Scientist: Which part of the target does this minibinder cover? The target is a MarR family DNA-binding transcriptional regulator from Sphingomonadales.

Target sequence: MREEEVRRGIEFLFFAHASLWRAIDARLAEKELGRAHYRALYFIARQPGLTISDLLALLGITKQSLGRVVKELEAREYLTTRPGNRDRRAKELRLTDAGRAAEREIFAALRDTMSRAYTHAGQQAVTGFWQVSEALVPPRERRRIAGLGKDAG

Starting binder: GIEDIQLTAEQLEKVMKEHFKLNRIKEDDPDYKKYMKLVKNATTPEETQAVFRQFLKDFGDPDMDFLVWLAMQ

Here is the predicted structure of the unmutated complex.
């Protein structure tokens, strides 16, 4: 494989990631939310009952930042916390109806962006994209991705 | 890691402001005020680097690599 092709792949990943998340900034501004707020809403919607520790591992932000995000989302009544069934000290997070609605409204921009790209590229390219992306993700994170969405349906 | 990248005070300020904007941390927030004061008072490259490392400890996130890249352009 030529070096130019390797570099192009790295560059596409770098700029595509930036472009994808920029797609929600206008909707975030309308709701007075930041990107970390939406990323929290996203994963709690995907797996209701996530703990603070689970969410911290998913988001890759600091504990201080997550504390701020959760407090602000609670104040807006977008999520609730409750003691965990297995460990009452491990607070579990769930979205309210308002939180689910907010998540869906913001997600629409990501959905539209990704859907247009998938339609343009075609199914074989989408499968290839998933294969390459999965190969870049460590095994622990691959298992985490596989678990998302199982209880959302 | 990116904590070893040498930034000017101007570049560091740019990184911190963009991070605060993306996360809705406003100019009246104590953390915003703290870090703007720290970077303004950093008069040597070593002092600027110390502020950057503290900022990463407080606010590091997955977007930080891109923000650093932007500030260096």
């Amino acid at each position: 494989m030529r070096e130019e092709e390797v570099r192009r792949g790295i560059e596409f990943l770098f700029f595509a990631h930036a472009s994808l998340w920029r797609a929600i900034d206008a909707r975030l501004a309308e709701k007075e939310l930041g990107r970390a707020h939406y990323r929290a809403l996203y994963f709690i919607a995907r797996q209701p009952g996530l703990t603070i520790s689970d969410l911290l591992a998913l988001l890759g932000i600091t504990k201080q930042s997550l504390g701020r995000v959760v407090k602000e989302l609670e104040a807006r009544e977008y999520l609730t916390t409750r003691p965990g069934n297995r460990d009452r000290r491990a607070k579990e997070l769930r979205l309210t109806d308002a939180g689910r609605a907010a998540e869906r409204e913001i997600f629409a921009a990501l959905r539209d962006t990704m859907s247009r790209a998938y339609t343009h590229a075609g199914q074989q390219a989408v499968t290839g994209f998933w294969q390459v992306s999965e190969a870049l993700v460590p095994p622990r994170e691959r298992r985490r991705i596989a678990g998302l969405g199982k209880d959302a349906g | 890691g990116i904590e070893d990248i040498q930034l000017t005070a101007e570049q560091l300020e740019k990184v911190m402001k963009e991070h605060f904007k993306l996360n809705r941390i406003k100019e009246d927030d104590p953390d915003y005020k703290k870090y703007m004061k720290l970077v303004k008072n950093a008069t040597t490259p070593e002092e600027t680097q110390a502020v950057f490392r503290q900022f990463l400890k407080d606010f590091g996130d997955p977007d930080m690599d891109f923000l650093v890249w932007l500030a260096m352009q």

Colleague: It covers a mostly helical surface, with an aromatic patch at the target's F14 and F15, positive charges at R35, R39 and R68, and loops around E32 and T62. All the structures and binding outcomes here come from computation, not measurement.

Scientist: The first candidate carries F66N, in the binder's fourth helix. The phenylalanine rests against the target's F14, F15 and A18. What happens?

Colleague: Predicted binding is improved, and this becomes the current lead. The asparagine still meets F14 and A18 but no longer F15. A smaller, polar side chain may sit more easily here, though the contacts alone don't explain the gain.

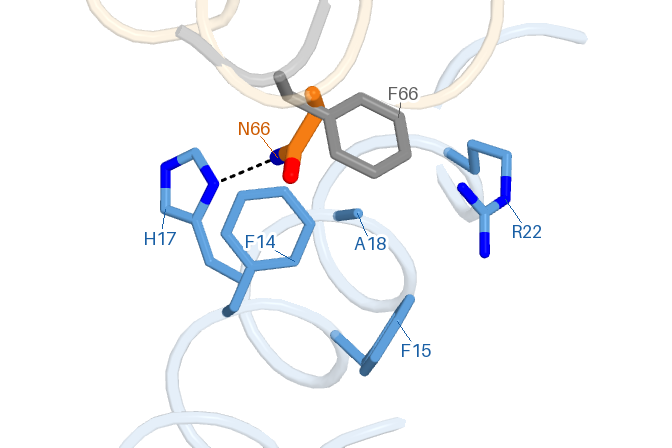
F66N beside the target's F14, F15, H17 and A18, with the old side chain gray, the new one orange and target residues blue. Only one of the repeated predictions is pictured each time, with dashes for its possible hydrogen bonds; the text goes by what most predictions agree on, which may be fewer bonds.

Scientist: What about N66L, replacing that asparagine next to the target's F14 and A18?

Colleague: It is expected to reduce affinity, so N66 stays. Leucine touches F14, H17 and A18, while the binder's P62 reaches the target's L59 and its D63 hydrogen-bonds to H17. Extra contacts evidently need not help, and the loss of the polar amide may matter more.

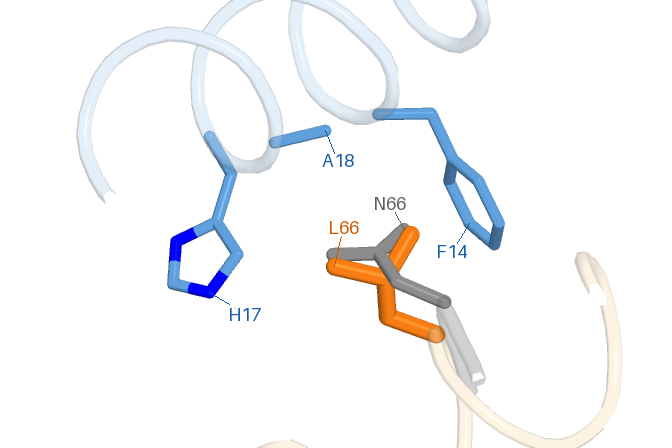
N66L with the target's F14, H17 and A18.

Scientist: Take L22I, D31Q and D63L together. In the first helix, L22 lies against the target's R35, and their backbones hydrogen-bond. D31, in the second helix, forms a salt bridge with the target's R68, and D63, in the fourth, with R35 and R39.

Colleague: Predicted binding is sharply reduced, and the binder finds no reliable position on the target. Removing negative charges that face arginines is a plausible cause, but the substitutions can't be judged separately.

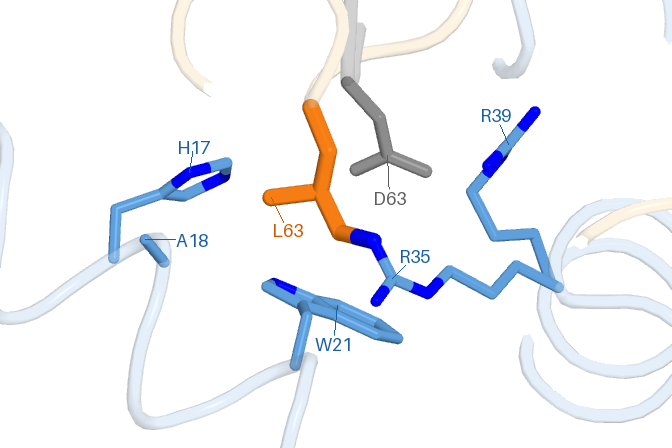
D63L near the target's H17, W21, R35 and R39.

Scientist: And N23A, R24F and D65P? N23, in the first helix, grazes the target from G34 to H37. The loop residue R24 leans on the target's E32 and L33, and D65, in the fourth helix, just brushes F14.

Colleague: This set is expected to enhance affinity, and it joins F66N in the current lead. A23 grazes G34 and H37, F24 lies against E32 and L33, and P65 still brushes F14. An aromatic ring may suit the leucine's greasy surface, and proline may steady the start of its helix, but the credit belongs to the group.

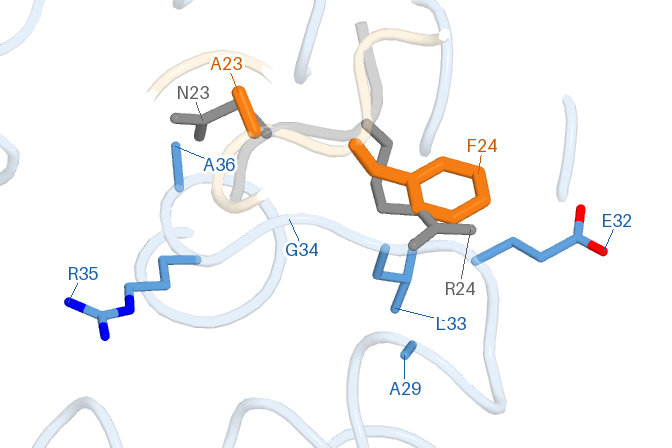
R24F and N23A beside the target's E32, L33, G34 and R35.

Scientist: How about Q6P, in an early loop, with M72L, in the fourth helix? Neither residue has lasting contact with the target.

Colleague: Predicted binding is essentially unchanged, and the current lead stays. The replacements also remain off the interface, which probably explains the indifference.

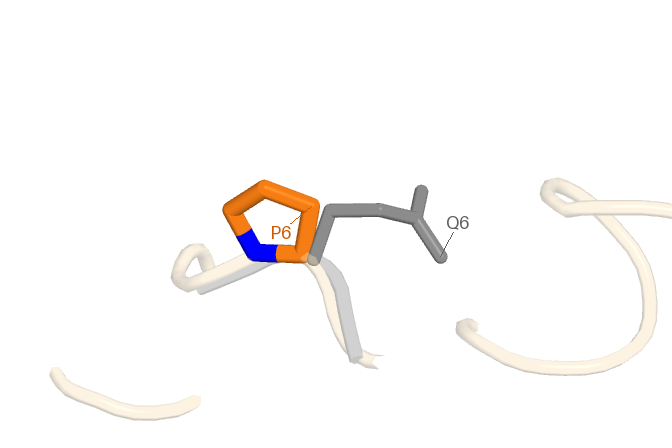
Q6P, with no target residue near enough to draw.

Scientist: The binder's M16 and Y35, in its first and second helices, also lack steady target contacts. What do M16Q and Y35F do?

Colleague: They are expected to reduce affinity greatly, leaving no dependable binding arrangement. Interface contacts don't account for it. Perhaps the methionine's hydrophobic side chain or the tyrosine's hydroxyl supports the binder's own fold.

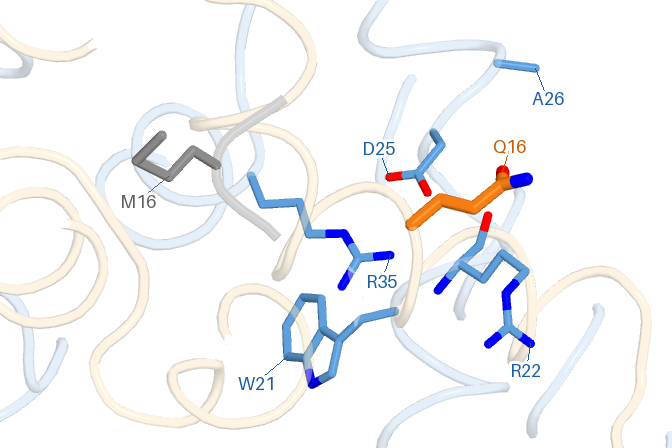
M16Q, with the variant overlaid on the earlier design's pose, near the target's W21, R22, D25 and R35.

Scientist: Suppose D63Y accompanies N66L. D63 pairs with the target's R35 and R39, and N66 touches F14 and A18.

Colleague: Predicted binding is severely reduced, with no trustworthy placement of the binder. N66L alone was milder in an earlier lead, so suspicion falls on D63Y, which puts a bulky neutral ring where a carboxylate met the arginines.

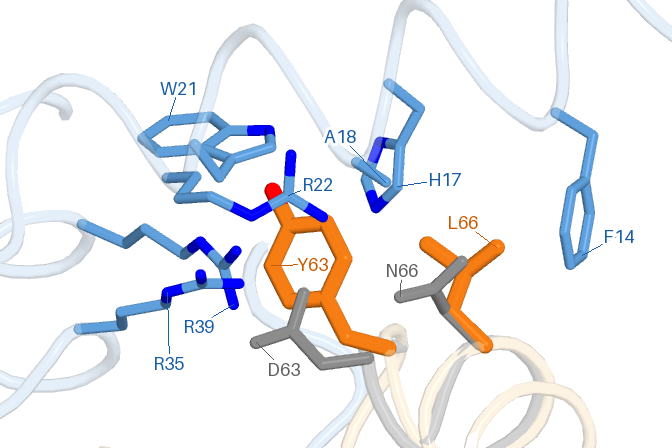
D63Y and N66L, overlaid on the earlier design's pose, with the target's F14, H17, A18, R35 and R39.

Scientist: Another candidate combines D29E, D31N and W69Y. D29, in a loop, and D31 both form salt bridges with the target's R68. W69, in the fourth helix, covers F14 and F15.

Colleague: A large reduction in affinity is expected, and the modelled complex is too uncertain to read contacts from. These sound conservative, yet they lengthen one acid, neutralize another and shrink an aromatic ring system. Any of those could contribute.

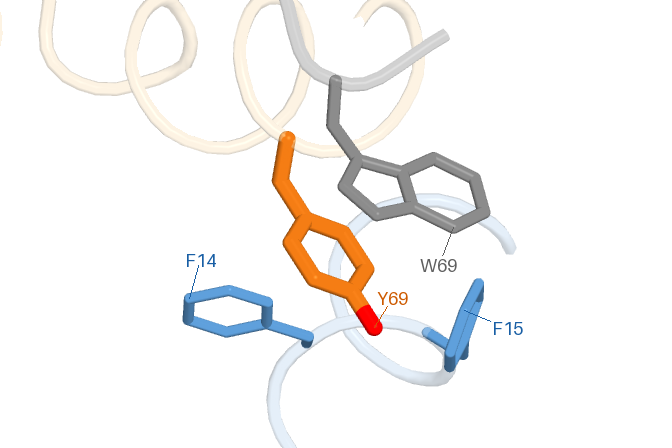
W69Y beside the target's F14 and F15.

Scientist: What does P65Y do alone? The proline only skims the target's F14.

Colleague: It reduces predicted binding. The tyrosine makes no consistent contact with the target, so it seems to give up proline's backbone rigidity and get nothing in return.

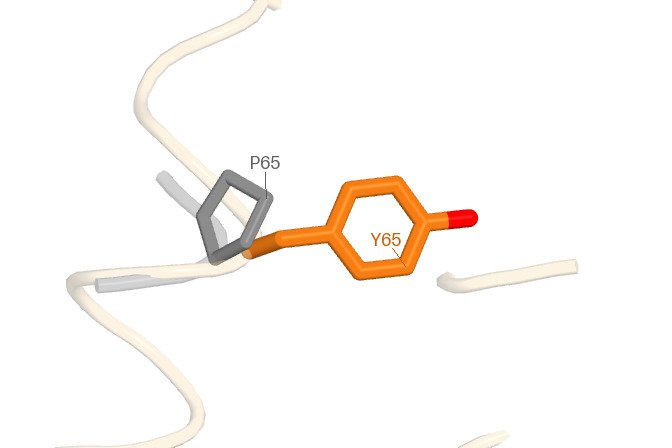
P65Y, with no target residue close enough to show.

Scientist: Consider L22V, L56F and D58Y. L22 holds the target's R35 through packing and a backbone hydrogen bond. In the third helix, L56 grazes the target's T62, and D58's backbone hydrogen-bonds to it.

Colleague: Predicted binding is strongly reduced. Those contacts all survive, Y58 adds packing and a hydrogen bond with the target's Q64, and the binder's F59 gains a backbone bond to T62. However, the binder's I25 leaves the target's R68, and its P62 leaves G60. The changed side chains may shift the binder, trading old contacts for less useful ones.

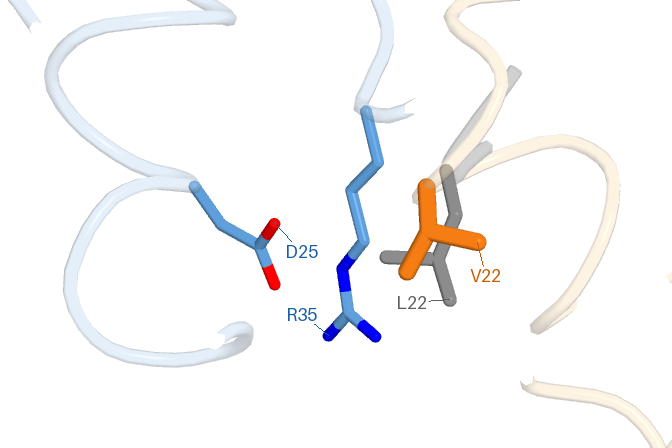
L22V beside the target's D25 and R35.

Scientist: And T43K, in a loop, with L70D, in the fourth helix? Neither original residue steadily touches the target.

Colleague: Predicted binding is improved, and both are carried into the current lead. K43 and D70 stay clear of the target too, so direct contacts offer no explanation. An effect on the binder's shape or charge distribution is possible, from either or both.

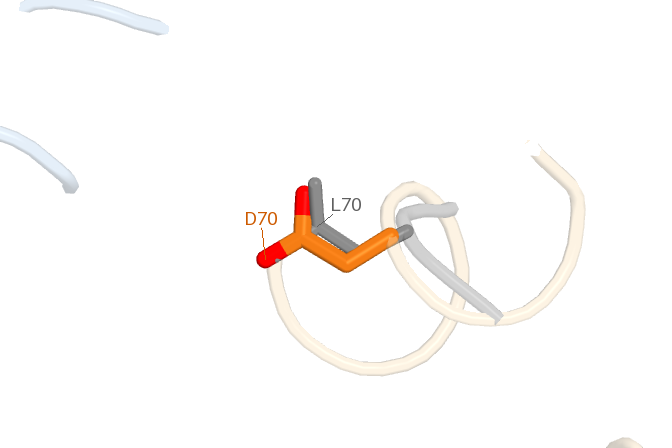
L70D, with no target residue within drawing range.

Scientist: What of F24N, F52L and D63E? F24 rests on the target's E32 and L33, and F52, in the third helix, is off the interface. In this lead, D63 hydrogen-bonds to the target's H17 besides pairing with R35 and R39.

Colleague: Affinity is expected to be much reduced. N24 keeps its neighbors and bonds to E32's backbone, L52 remains off the interface, and E63 retains the hydrogen bond and salt bridges, though its packing moves from R35 to R39. Meanwhile the binder's N66 loses contact with A18 and a hydrogen bond it makes to F14's backbone in the current lead. The longer acid might displace the fourth helix, but it isn't the only change.

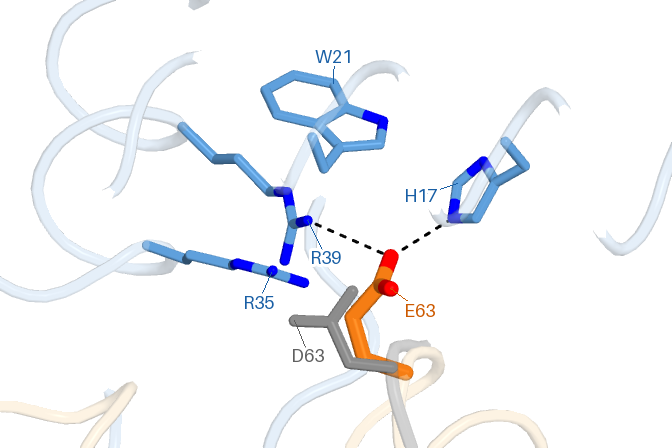
D63E with the target's H17, W21, R35 and R39.

Scientist: Then pair D63E with L22I. Both original residues touch the target's R35, and D63 also reaches H17 and R39.

Colleague: Again, predicted binding is heavily reduced. I22 keeps leucine's contacts and E63 keeps the polar links, but N66 suffers the same losses, and the binder's W69 parts from the target's F15. The recurring pattern suggests that length matters at position 63 as well as charge, although D63E never appears alone.

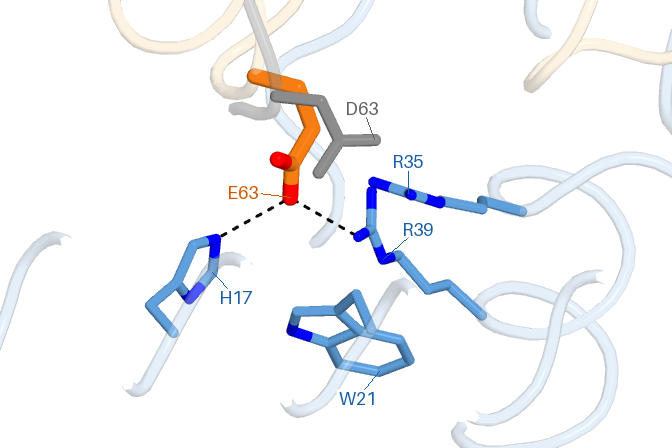
D63E among the target's H17, W21, R35 and R39.

Scientist: How do F24M and P62M fare? F24 sits against the target's E32 and L33. P62, in the loop before the fourth helix, lightly touches the target's H17, R39 and L59 through I61.

Colleague: The pair is expected to reduce affinity. M24 keeps the same partners. M62 presses against H17 and R39 and bonds to H17 through its backbone, while the binder's D63 loses its own bond to that histidine. Methionine may intrude on the aspartate's surroundings, or the loop may miss proline's stiffness.

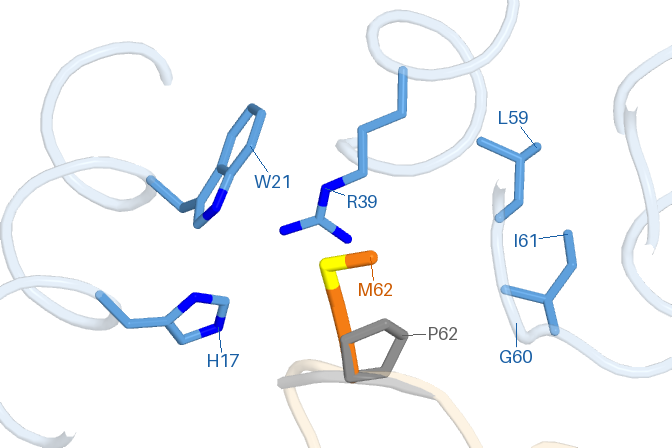
P62M near the target's H17, R39, L59, G60 and I61.

Scientist: What about F24Y with N66Y? F24 meets the target's E32 and L33, while N66 touches F14 and A18 and bonds to F14's backbone.

Colleague: Predicted binding is about unchanged, so neither is kept. Y24 adds a hydrogen bond to E32, Y66 lies against F14, H17 and A18, and the binder's D61 meets the target's I61. But position 66 loses its hydrogen bond, and D63 loses its bond to H17 and its packing against R35. Gains and losses may cancel, so bulk at 66 is not necessarily excluded.

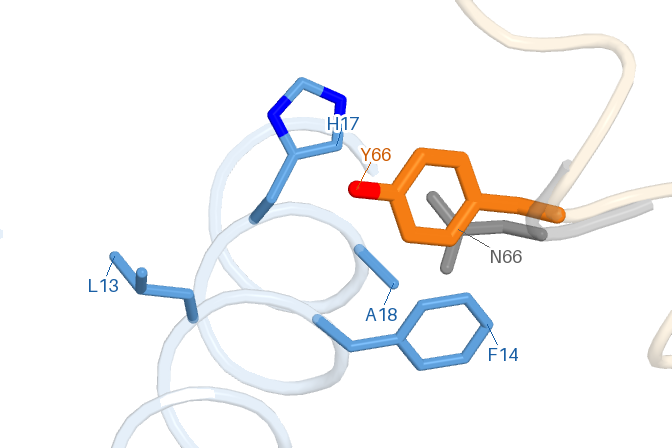
N66Y beside the target's L13, F14, H17 and A18.

Scientist: And P65N, where the proline has only glancing contact with the target's F14?

Colleague: Predicted binding is reduced. Asparagine grazes F14 just as lightly, and the binder's D61 gains contact with the target's I61. Since tyrosine also does worse here, proline probably contributes by shaping the backbone.

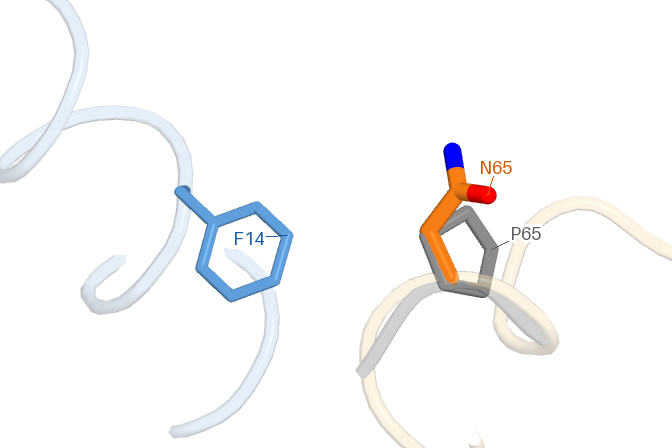
P65N next to the target's F14.

Scientist: Take D58N with P62L. D58's backbone bonds to the target's T62, and P62 skims H17, R39 and the loop around G60.

Colleague: These are expected to reduce affinity. N58 preserves the backbone bond, and L62 settles against H17 and R39, much as methionine did. That closer fit may not repay the loss of proline, though removing D58's charge could also be responsible.

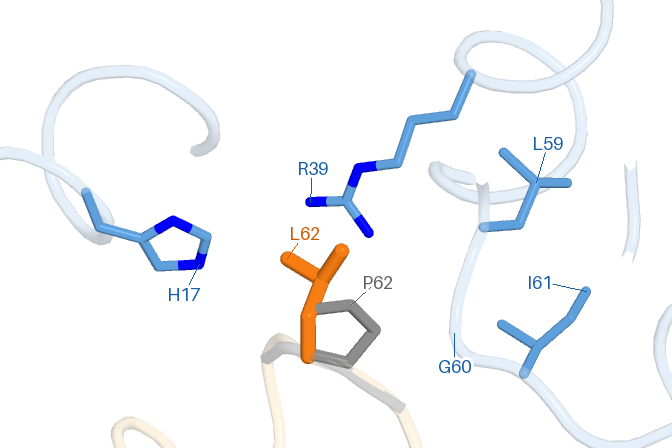
P62L with the target's H17, R39, L59, G60 and I61.

Scientist: Which design comes out best overall?

Colleague: The one carrying N23A, R24F, T43K, D65P, F66N and L70D. Its predicted binding is greatly improved over the start, and its interface is modelled with confidence.

Final binder: GIEDIQLTAEQLEKVMKEHFKLAFIKEDDPDYKKYMKLVKNAKTPEETQAVFRQFLKDFGDPDMPNLVWDAMQ

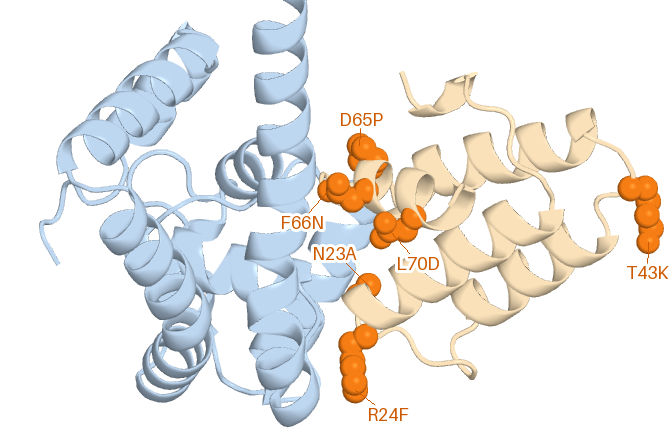
The whole final complex, with the target pale blue, the binder pale orange and side chains that differ from the start as orange spheres.

Scientist: So what does this target want from a binder?

Colleague: The predictions favor acids facing its arginines: a short aspartate at binder position 63 for R35, R39 and nearby H17, and D29 and D31, supported by I25, for R68. They favor hydrophobic cover from the binder's L22 at R35, an aromatic residue at 24 against E32 and L33, and W69 over F14 and F15. Backbone bonds from the binder's L22 and D58 hold the target's R35 and T62. At binder position 66, asparagine does better than phenylalanine or leucine, and proline is preferred at 65 and probably 62.

They argue against neutralizing or lengthening the interface acids, altering L22, or changing the binder's M16 and Y35 together, though these warnings rest on combined substitutions. Adding bulk merely to gain contacts is also unpromising, since several candidates that touch more of the target have reduced predicted binding.